# Mutating a nanobody against the endodeoxyribonuclease RusA

The target is the crossover junction endodeoxyribonuclease RusA from Alphaproteobacteria: MVARMITVDLPFPPSVNNLFRNAQKGRVKTERYAEWANVAGWMLKSQKPGRVEGKFALALVVQRKDNRKRDIGNLLKAVEDLLVEHGVIQDDSLAERIHIAWGEAPEGCRVTVGAVS

The starting binder is a 125-residue nanobody (VHH): QVQLVESGGGSVQAGGSLRLSCAASGQTFIIEIMGWFRQAPGKEREGVAALRWSTGRTYYADSVKGRFTVSLDNAKNTVYLQMNSLKPEDTALYYCAAYASPASSDDDDDYYFYWGQGTQVTVSA

Predicted structure:
Amino acid sequence: MVARMITVDLPFPPSVNNLFRNAQKGRVKTERYAEWANVAGWMLKSQKPGRVEGKFALALVVQRKDNRKRDIGNLLKAVEDLLVEHGVIQDDSLAERIHIAWGEAPEGCRVTVGAVS
Amino acid sequence: QVQLVESGGGSVQAGGSLRLSCAASGQTFIIEIMGWFRQAPGKEREGVAALRWSTGRTYYADSVKGRFTVSLDNAKNTVYLQMNSLKPEDTALYYCAAYASPASSDDDDDYYFYWGQGTQVTVSA
Repeated sequence: MVARMITVDLPFPPSVNNLFRNAQKGRVKTERYAEWANVAGWMLKSQKPGRVEGKFALALVVQRKDNRKRDIGNLLKAVEDLLVEHGVIQDDSLAERIHIAWGEAPEGCRVTVGAVS
Repeated sequence: QVQLVESGGGSVQAGGSLRLSCAASGQTFIIEIMGWFRQAPGKEREGVAALRWSTGRTYYADSVKGRFTVSLDNAKNTVYLQMNSLKPEDTALYYCAAYASPASSDDDDDYYFYWGQGTQVTVSA
């Protein structure tokens, strides 16, 4: 179903630094990333999100778990790729605006995608 | 940090039922999600069911929806997988997993899965 705006809750995403490792025939997904993507995919599908077609704006709110320093900007890639994999968005390159912040997301993170034009 | 011990595997005829258990110990308060994965011979490990520890909300792979139920007993720190209407294709080594961010890591550690040793489920035609 095509939608103007979609909001879903996902588990705390892995950092972009932990998505891939070097292997004999190039880069492959880490087990950590593959495992997260499997669980997050189930959670995404169970929320019946629909899809946004065309250009979009994205907001990602991440639950601060503890006082450790974390680069919030590194938490976006896994979420975008999951949304593409499940057809919620067509391609990351269609993002017109991205907002990322720490905030209230008790399930781990909350992502909102809205159609632009 | 977190240790996981599975039990309850075994052999059963198609159409039968089994209940798997996964007892969590150690720093169980850091667990956010607990779930079940399985690996059949010659196949990749796949997710089966997951449960959010704090809320009890559950999630399932499409292949098991309506047949398997994951549940939590907070008093025992134990997660169960009730498997009904079992099919030969459910034959696999079943692993319990927990998703948590370890409090004592010195590095830029994100969340990890902690794994049990696995329990075998065999479903004969």

The site on the target spans a strand and loop from D9 to N18, a helical face from R32 to Q47, a basic loop bearing K65, R68 and R70, and a loop around E107. The nanobody meets it with all three CDRs and part of its framework.

All structures and effects on binding come from computation, not experiment. Each mutant is built on, and compared with, the baseline, meaning the best design so far. Numbering is sequential along each chain rather than by an antibody scheme. Below, the target's residues are labelled as such, and the rest belong to the binder.

## 1. Positions 110 and 113

Mutating D to N at position 110 and F to M at position 113, both in CDR3, makes predicted binding weaker. D110 hydrogen-bonds to target S15 and N18 and forms a salt bridge with target R70, whereas neutral N110 only grazes target R32. M113 still rests against target E35 and V39, as the ring does. Either mutation could be responsible, and neither is kept.

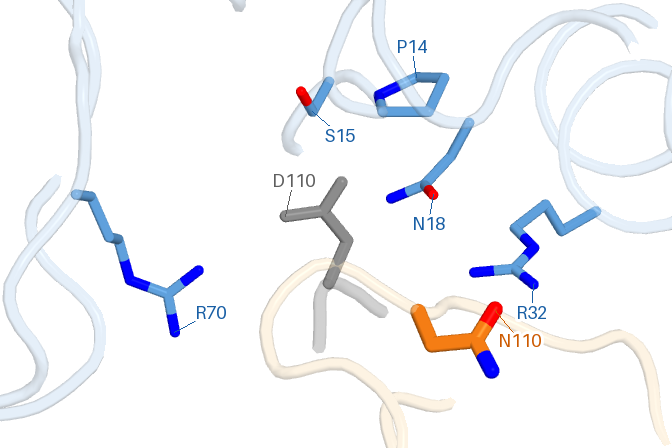
D to N at position 110 near target S15, N18, R32 and R70, with the old side chain gray, the new one orange and target residues blue. Here and below, any dashes link polar atoms that lie close in one sampled model; the text goes by what most predictions agree on, which may be fewer bonds.

## 2. Positions 30 and 99

Following I to Q at position 30 (CDR1) and Y to S at position 99 (CDR3), the target is expected to be bound far less well. The mutant has no reliable modelled complex. I30 only brushes target K65, but Y99 lies against target P11 and W36 and hydrogen-bonds to the backbone of target F12. Losing that ring is the likelier cause, though it is not tested alone. The baseline stands.

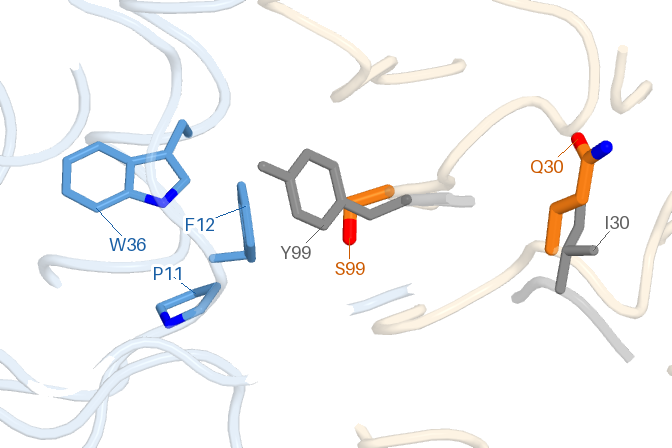
Y to S at position 99 and I to Q at position 30, with target P11, F12 and W36.

## 3. Positions 32 and 57

Changing E to G at position 32 (CDR1) and R to Q at position 57 (CDR2) leaves predicted affinity about as it is. G32 gives up the salt bridge to target K65, and position 57 stays marginal, with Q57 just reaching target D9. Elsewhere, R52 loses its salt bridge to target E107 while D109 gains one with target R32, so gains may offset losses. The pair is dropped.

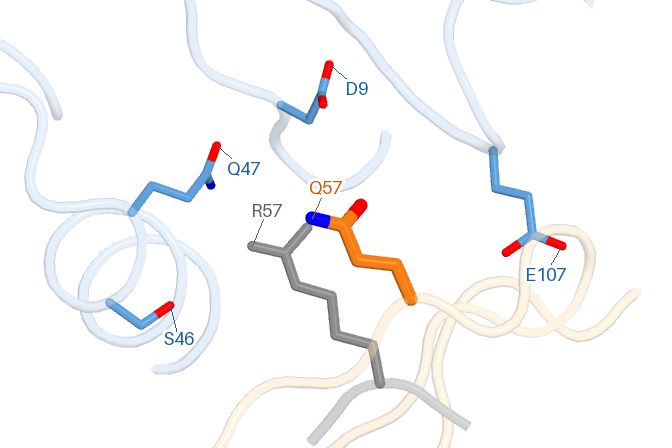
R to Q at position 57, with target D9, S46, Q47 and E107.

## 4. Position 113

For F to N at position 113, the prediction flags a large affinity loss. F113 covers target E35 and V39 on the helical face, and with N113 no dependable binding mode emerges. A small polar amide is probably a poor replacement for a ring against this partly nonpolar surface. F113 stays.

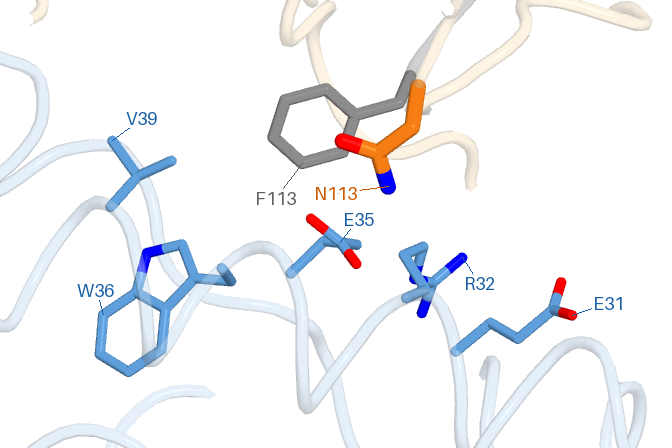
F to N at position 113, with target R32, E35, W36 and V39.

## 5. Position 32

The mutation E to N at position 32 likely favors complex formation in the model. The salt bridge from E32 to target K65 gives way to a hydrogen bond from N32 to the backbone of target E107. S54 and T55 settle against target P106 and E107, and Y99 against target F12, while two CDR3 hydrogen bonds to target R68 disappear.

A neutral amide may suit the neighborhood of an acidic residue and, unlike the earlier glycine, offers a side-chain hydrogen-bond donor. This mutant becomes the baseline.

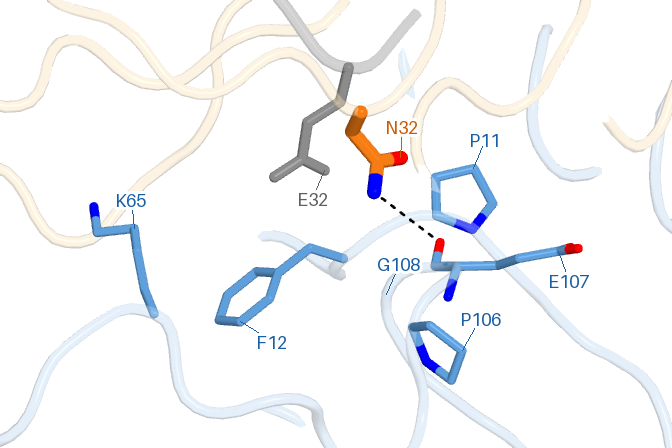
E to N at position 32, with target P11, F12, K65, P106 and E107.

## 6. Position 110

With D to Y at position 110, modelled engagement of the target persists essentially unchanged. In this baseline, D110 hydrogen-bonds to target N18 and pairs with target R32. Y110 instead lies against target F12, K65, R70 and W102, and N32 loses its bond to target E107. Aromatic packing appears to compensate for the lost polar contacts, so a charge here seems dispensable. The mutation is not adopted.

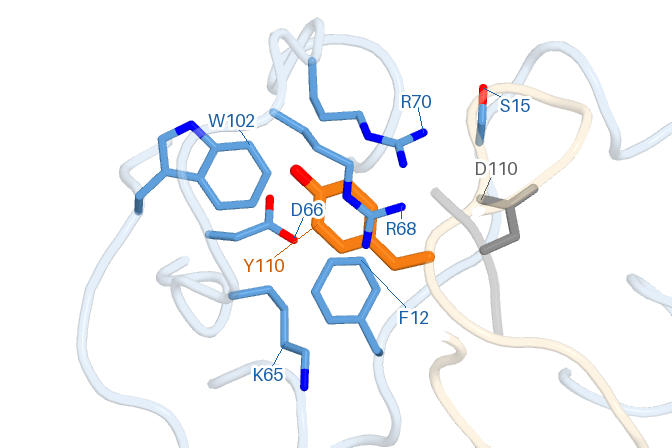
D to Y at position 110, with target F12, K65, R70 and W102.

## 7. Positions 101 and 109

Mutating S to G at position 101 and D to E at position 109, both in CDR3, makes predicted binding much weaker. In the baseline, S101 hydrogen-bonds to target K65 and D109 forms a salt bridge with target R70. Neither replacement holds a lasting contact, and N32 and S54 lose their bonds to the target backbone at E107 and P106. Glycine may loosen the loop, or the longer acid may misplace its charge. Both are discarded.

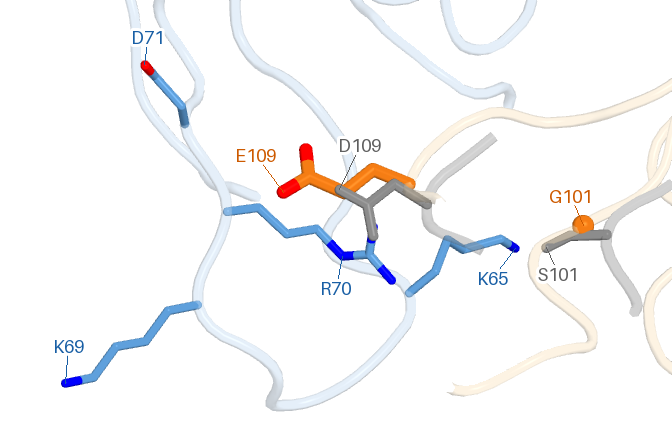
D to E at position 109 and S to G at position 101, with target K65, K69, R70 and D71.

## 8. Positions 50 and 113

After A to V at position 50 (CDR2) and F to H at position 113, the target is predicted to be bound far worse, and the mutant cannot be placed with confidence. A50 sits against target W42, where a branched side chain may not fit. F113 here touches target E35, W36 and V39, and histidine's more polar ring may suit them poorly. The two effects cannot be separated, and the baseline is unchanged.

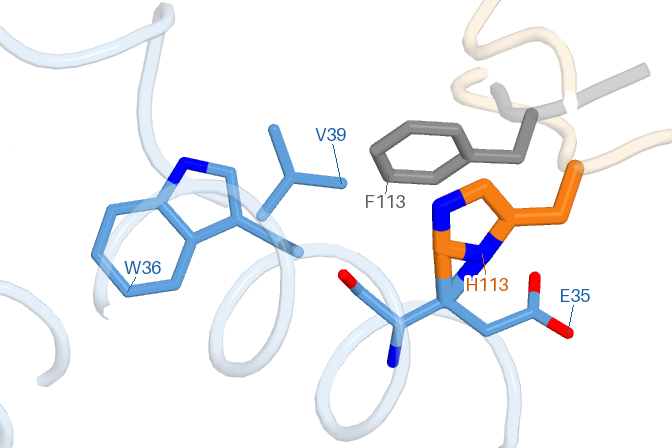
F to H at position 113, with target E35, W36 and V39.

## 9. Position 111

Changing Y to F at position 111 (CDR3) has little effect on computed affinity. Both rings lie against target F12 and K65, which suggests that the hydroxyl contributes little. The baseline keeps Y111.

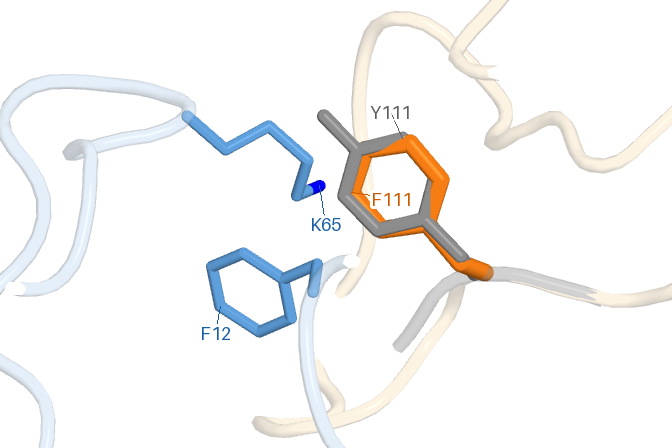
Y to F at position 111, with target F12 and K65.

## 10. Position 113

On the N32 baseline, F to N at position 113 is flagged for a large predicted loss of affinity. As in mutant 4, removing the ring, here from target E35, W36 and V39, leaves no credible complex. The same result in two backgrounds supports a need for nonpolar bulk, and F113 remains.

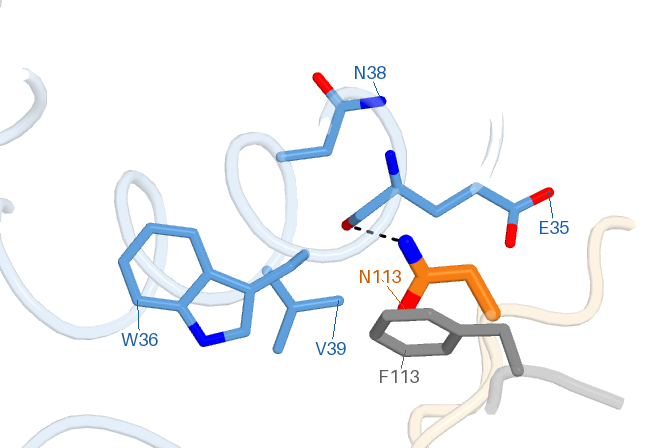
F to N at position 113, with target E35, W36, N38 and V39.

## 11. Position 52

The mutation R to V at position 52 (CDR2) likely leaves modelled complex formation unaffected. R52 touches target M43 and holds target E107 through a salt bridge and a backbone hydrogen bond. V52 simply packs against target P106 and E107, while Y59 picks up contacts with target Q47 and E107. The salt bridge therefore seems replaceable, but valine is not carried forward.

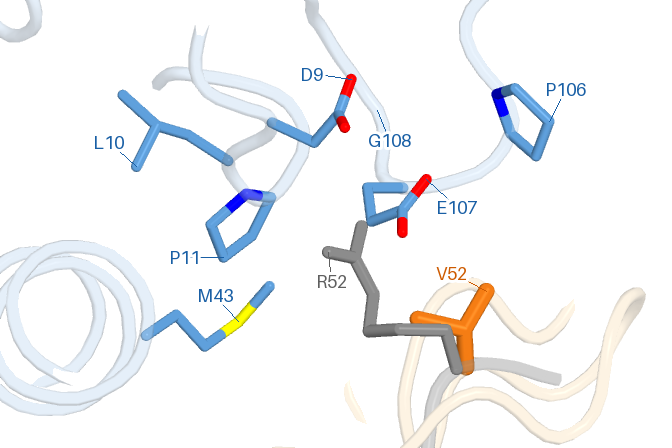
R to V at position 52, with target P11, M43, P106 and E107.

## 12. Positions 52 and 111

With R to F at position 52 and Y to F at position 111, predicted engagement of the target intensifies. F52 gives up arginine's polar bonds but keeps contact with target M43 and E107 and extends to target L10 and P11. N32 gains a hydrogen bond to the backbone of target F12, and Y59 gains one to target Q47.

F111 keeps the same partners and makes no difference alone in mutant 9. The gain thus probably comes from F52 covering a nonpolar patch more fully than arginine or valine. Both mutations enter the baseline.

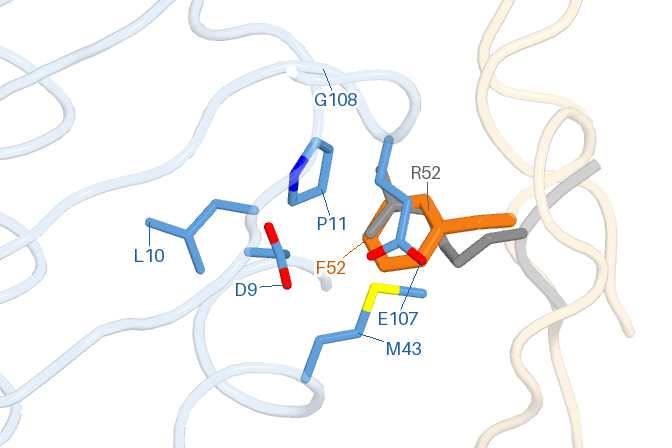
R to F at position 52, with target L10, P11, M43 and E107.

## 13. Positions 52 and 103

Mutating F to L at position 52 and A to L at position 103 (CDR3) makes computed binding far weaker. Of the ring's four partners, L52 retains only target E107, and S54 and T55 lose contacts with target P106 and E107. Position 103 makes no stable contact either way. Reduced packing is a plausible cause, but valine at 52 does as well as arginine, so an indirect effect of L103 may contribute. Neither is kept.

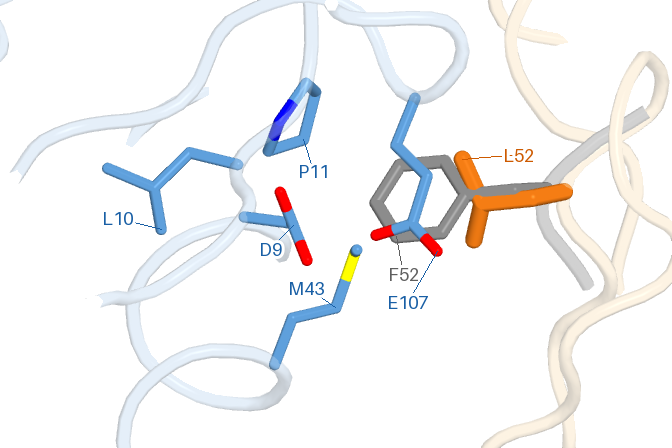
F to L at position 52, with target L10, P11, M43 and E107.

## 14. Positions 101 and 112

Following S to L at position 101 and Y to Q at position 112, both in CDR3, the target is expected to be bound better. L101 trades a hydrogen bond to target K65 for packing, possibly along the lysine's aliphatic stem. Q112 stays against target R32 without tyrosine's hydrogen bond. Framework W115 gains contact with target E35, while F113 leaves target W36. These contacts do not clearly explain the gain or assign it to one mutation. Both join the baseline.

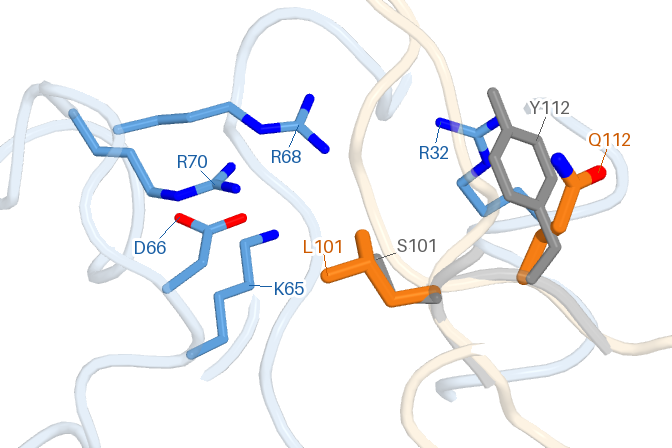
S to L at position 101 and Y to Q at position 112, with target R32, K65, R68 and R70.

## 15. Positions 30 and 104

Changing I to L at position 30 and S to G at position 104 (CDR3) leaves predicted affinity much the same. L30 meets target K65 more fully than isoleucine does, and G104 loses a faint contact with target R68. Both positions appear peripheral, and the baseline stands.

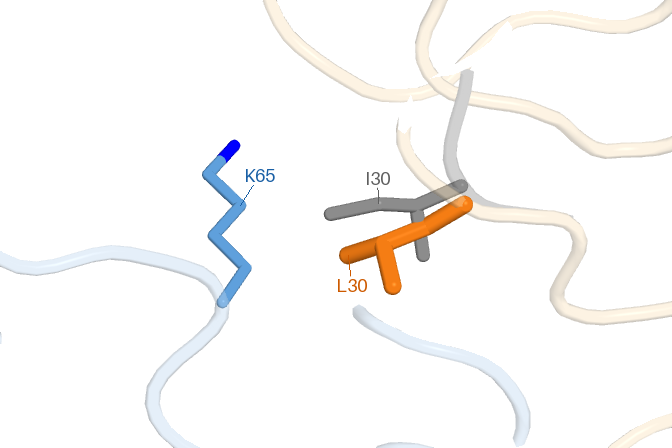
I to L at position 30, with target K65.

## 16. Position 108

For D to E at position 108 (CDR3), the prediction indicates no real change in affinity. D108 forms a salt bridge with target R32, whereas the longer E108 only skims target N18. D109 also loses a backbone hydrogen bond to target R70. These polar contacts may be worth little, perhaps because water competes for them. D108 is retained.

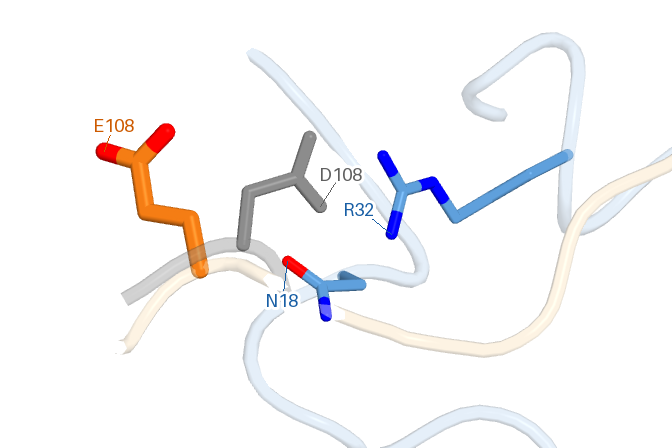
D to E at position 108, with target N18 and R32.

## The resulting design

The best design is mutant 14: QVQLVESGGGSVQAGGSLRLSCAASGQTFIINIMGWFRQAPGKEREGVAALFWSTGRTYYADSVKGRFTVSLDNAKNTVYLQMNSLKPEDTALYYCAAYALPASSDDDDDFQFYWGQGTQVTVSA

It carries E to N at position 32, R to F at position 52, S to L at position 101, Y to F at position 111 and Y to Q at position 112. Its interface is modelled with confidence, and it is predicted to bind far better than the starting nanobody.

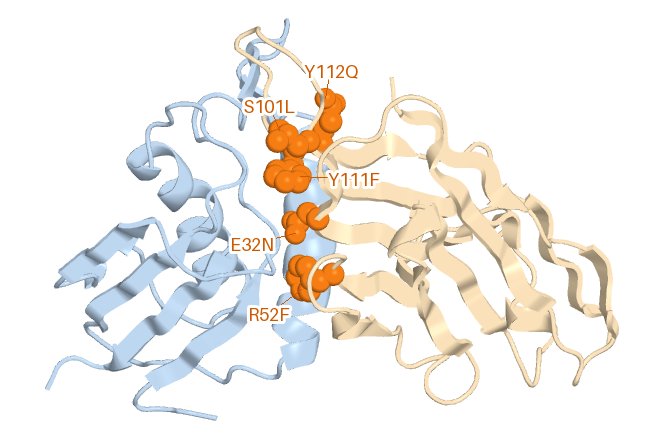
The whole final complex, with the target pale blue, the binder pale orange and side chains that differ from the start as orange spheres.

## What the target wants from a binder

The predictions favor nonpolar and aromatic packing at the core of the site. F113 covers target E35 and V39, F52 covers target L10, P11 and M43, and Y99 lies on target P11, F12 and W36. Either Y or F serves at position 111, against target F12 and K65. I33, F37 and Y59 add packing but are untested.

Position 32 does best with a neutral amide that hydrogen-bonds to the target backbone. L101 and Q112 are favored as a pair. The acidic CDR3 residues complement the target's basic side chains, yet the salt bridges at positions 108 and 110 appear individually expendable, as do the original ones at 32 and 52.

The clearest change to avoid is a small polar residue at position 113. On weaker evidence from double mutants, the predictions also disfavor shrinking Y99 or F52, enlarging A50 or A103, placing histidine at 113, and combining G101 with E109 or N110 with M113.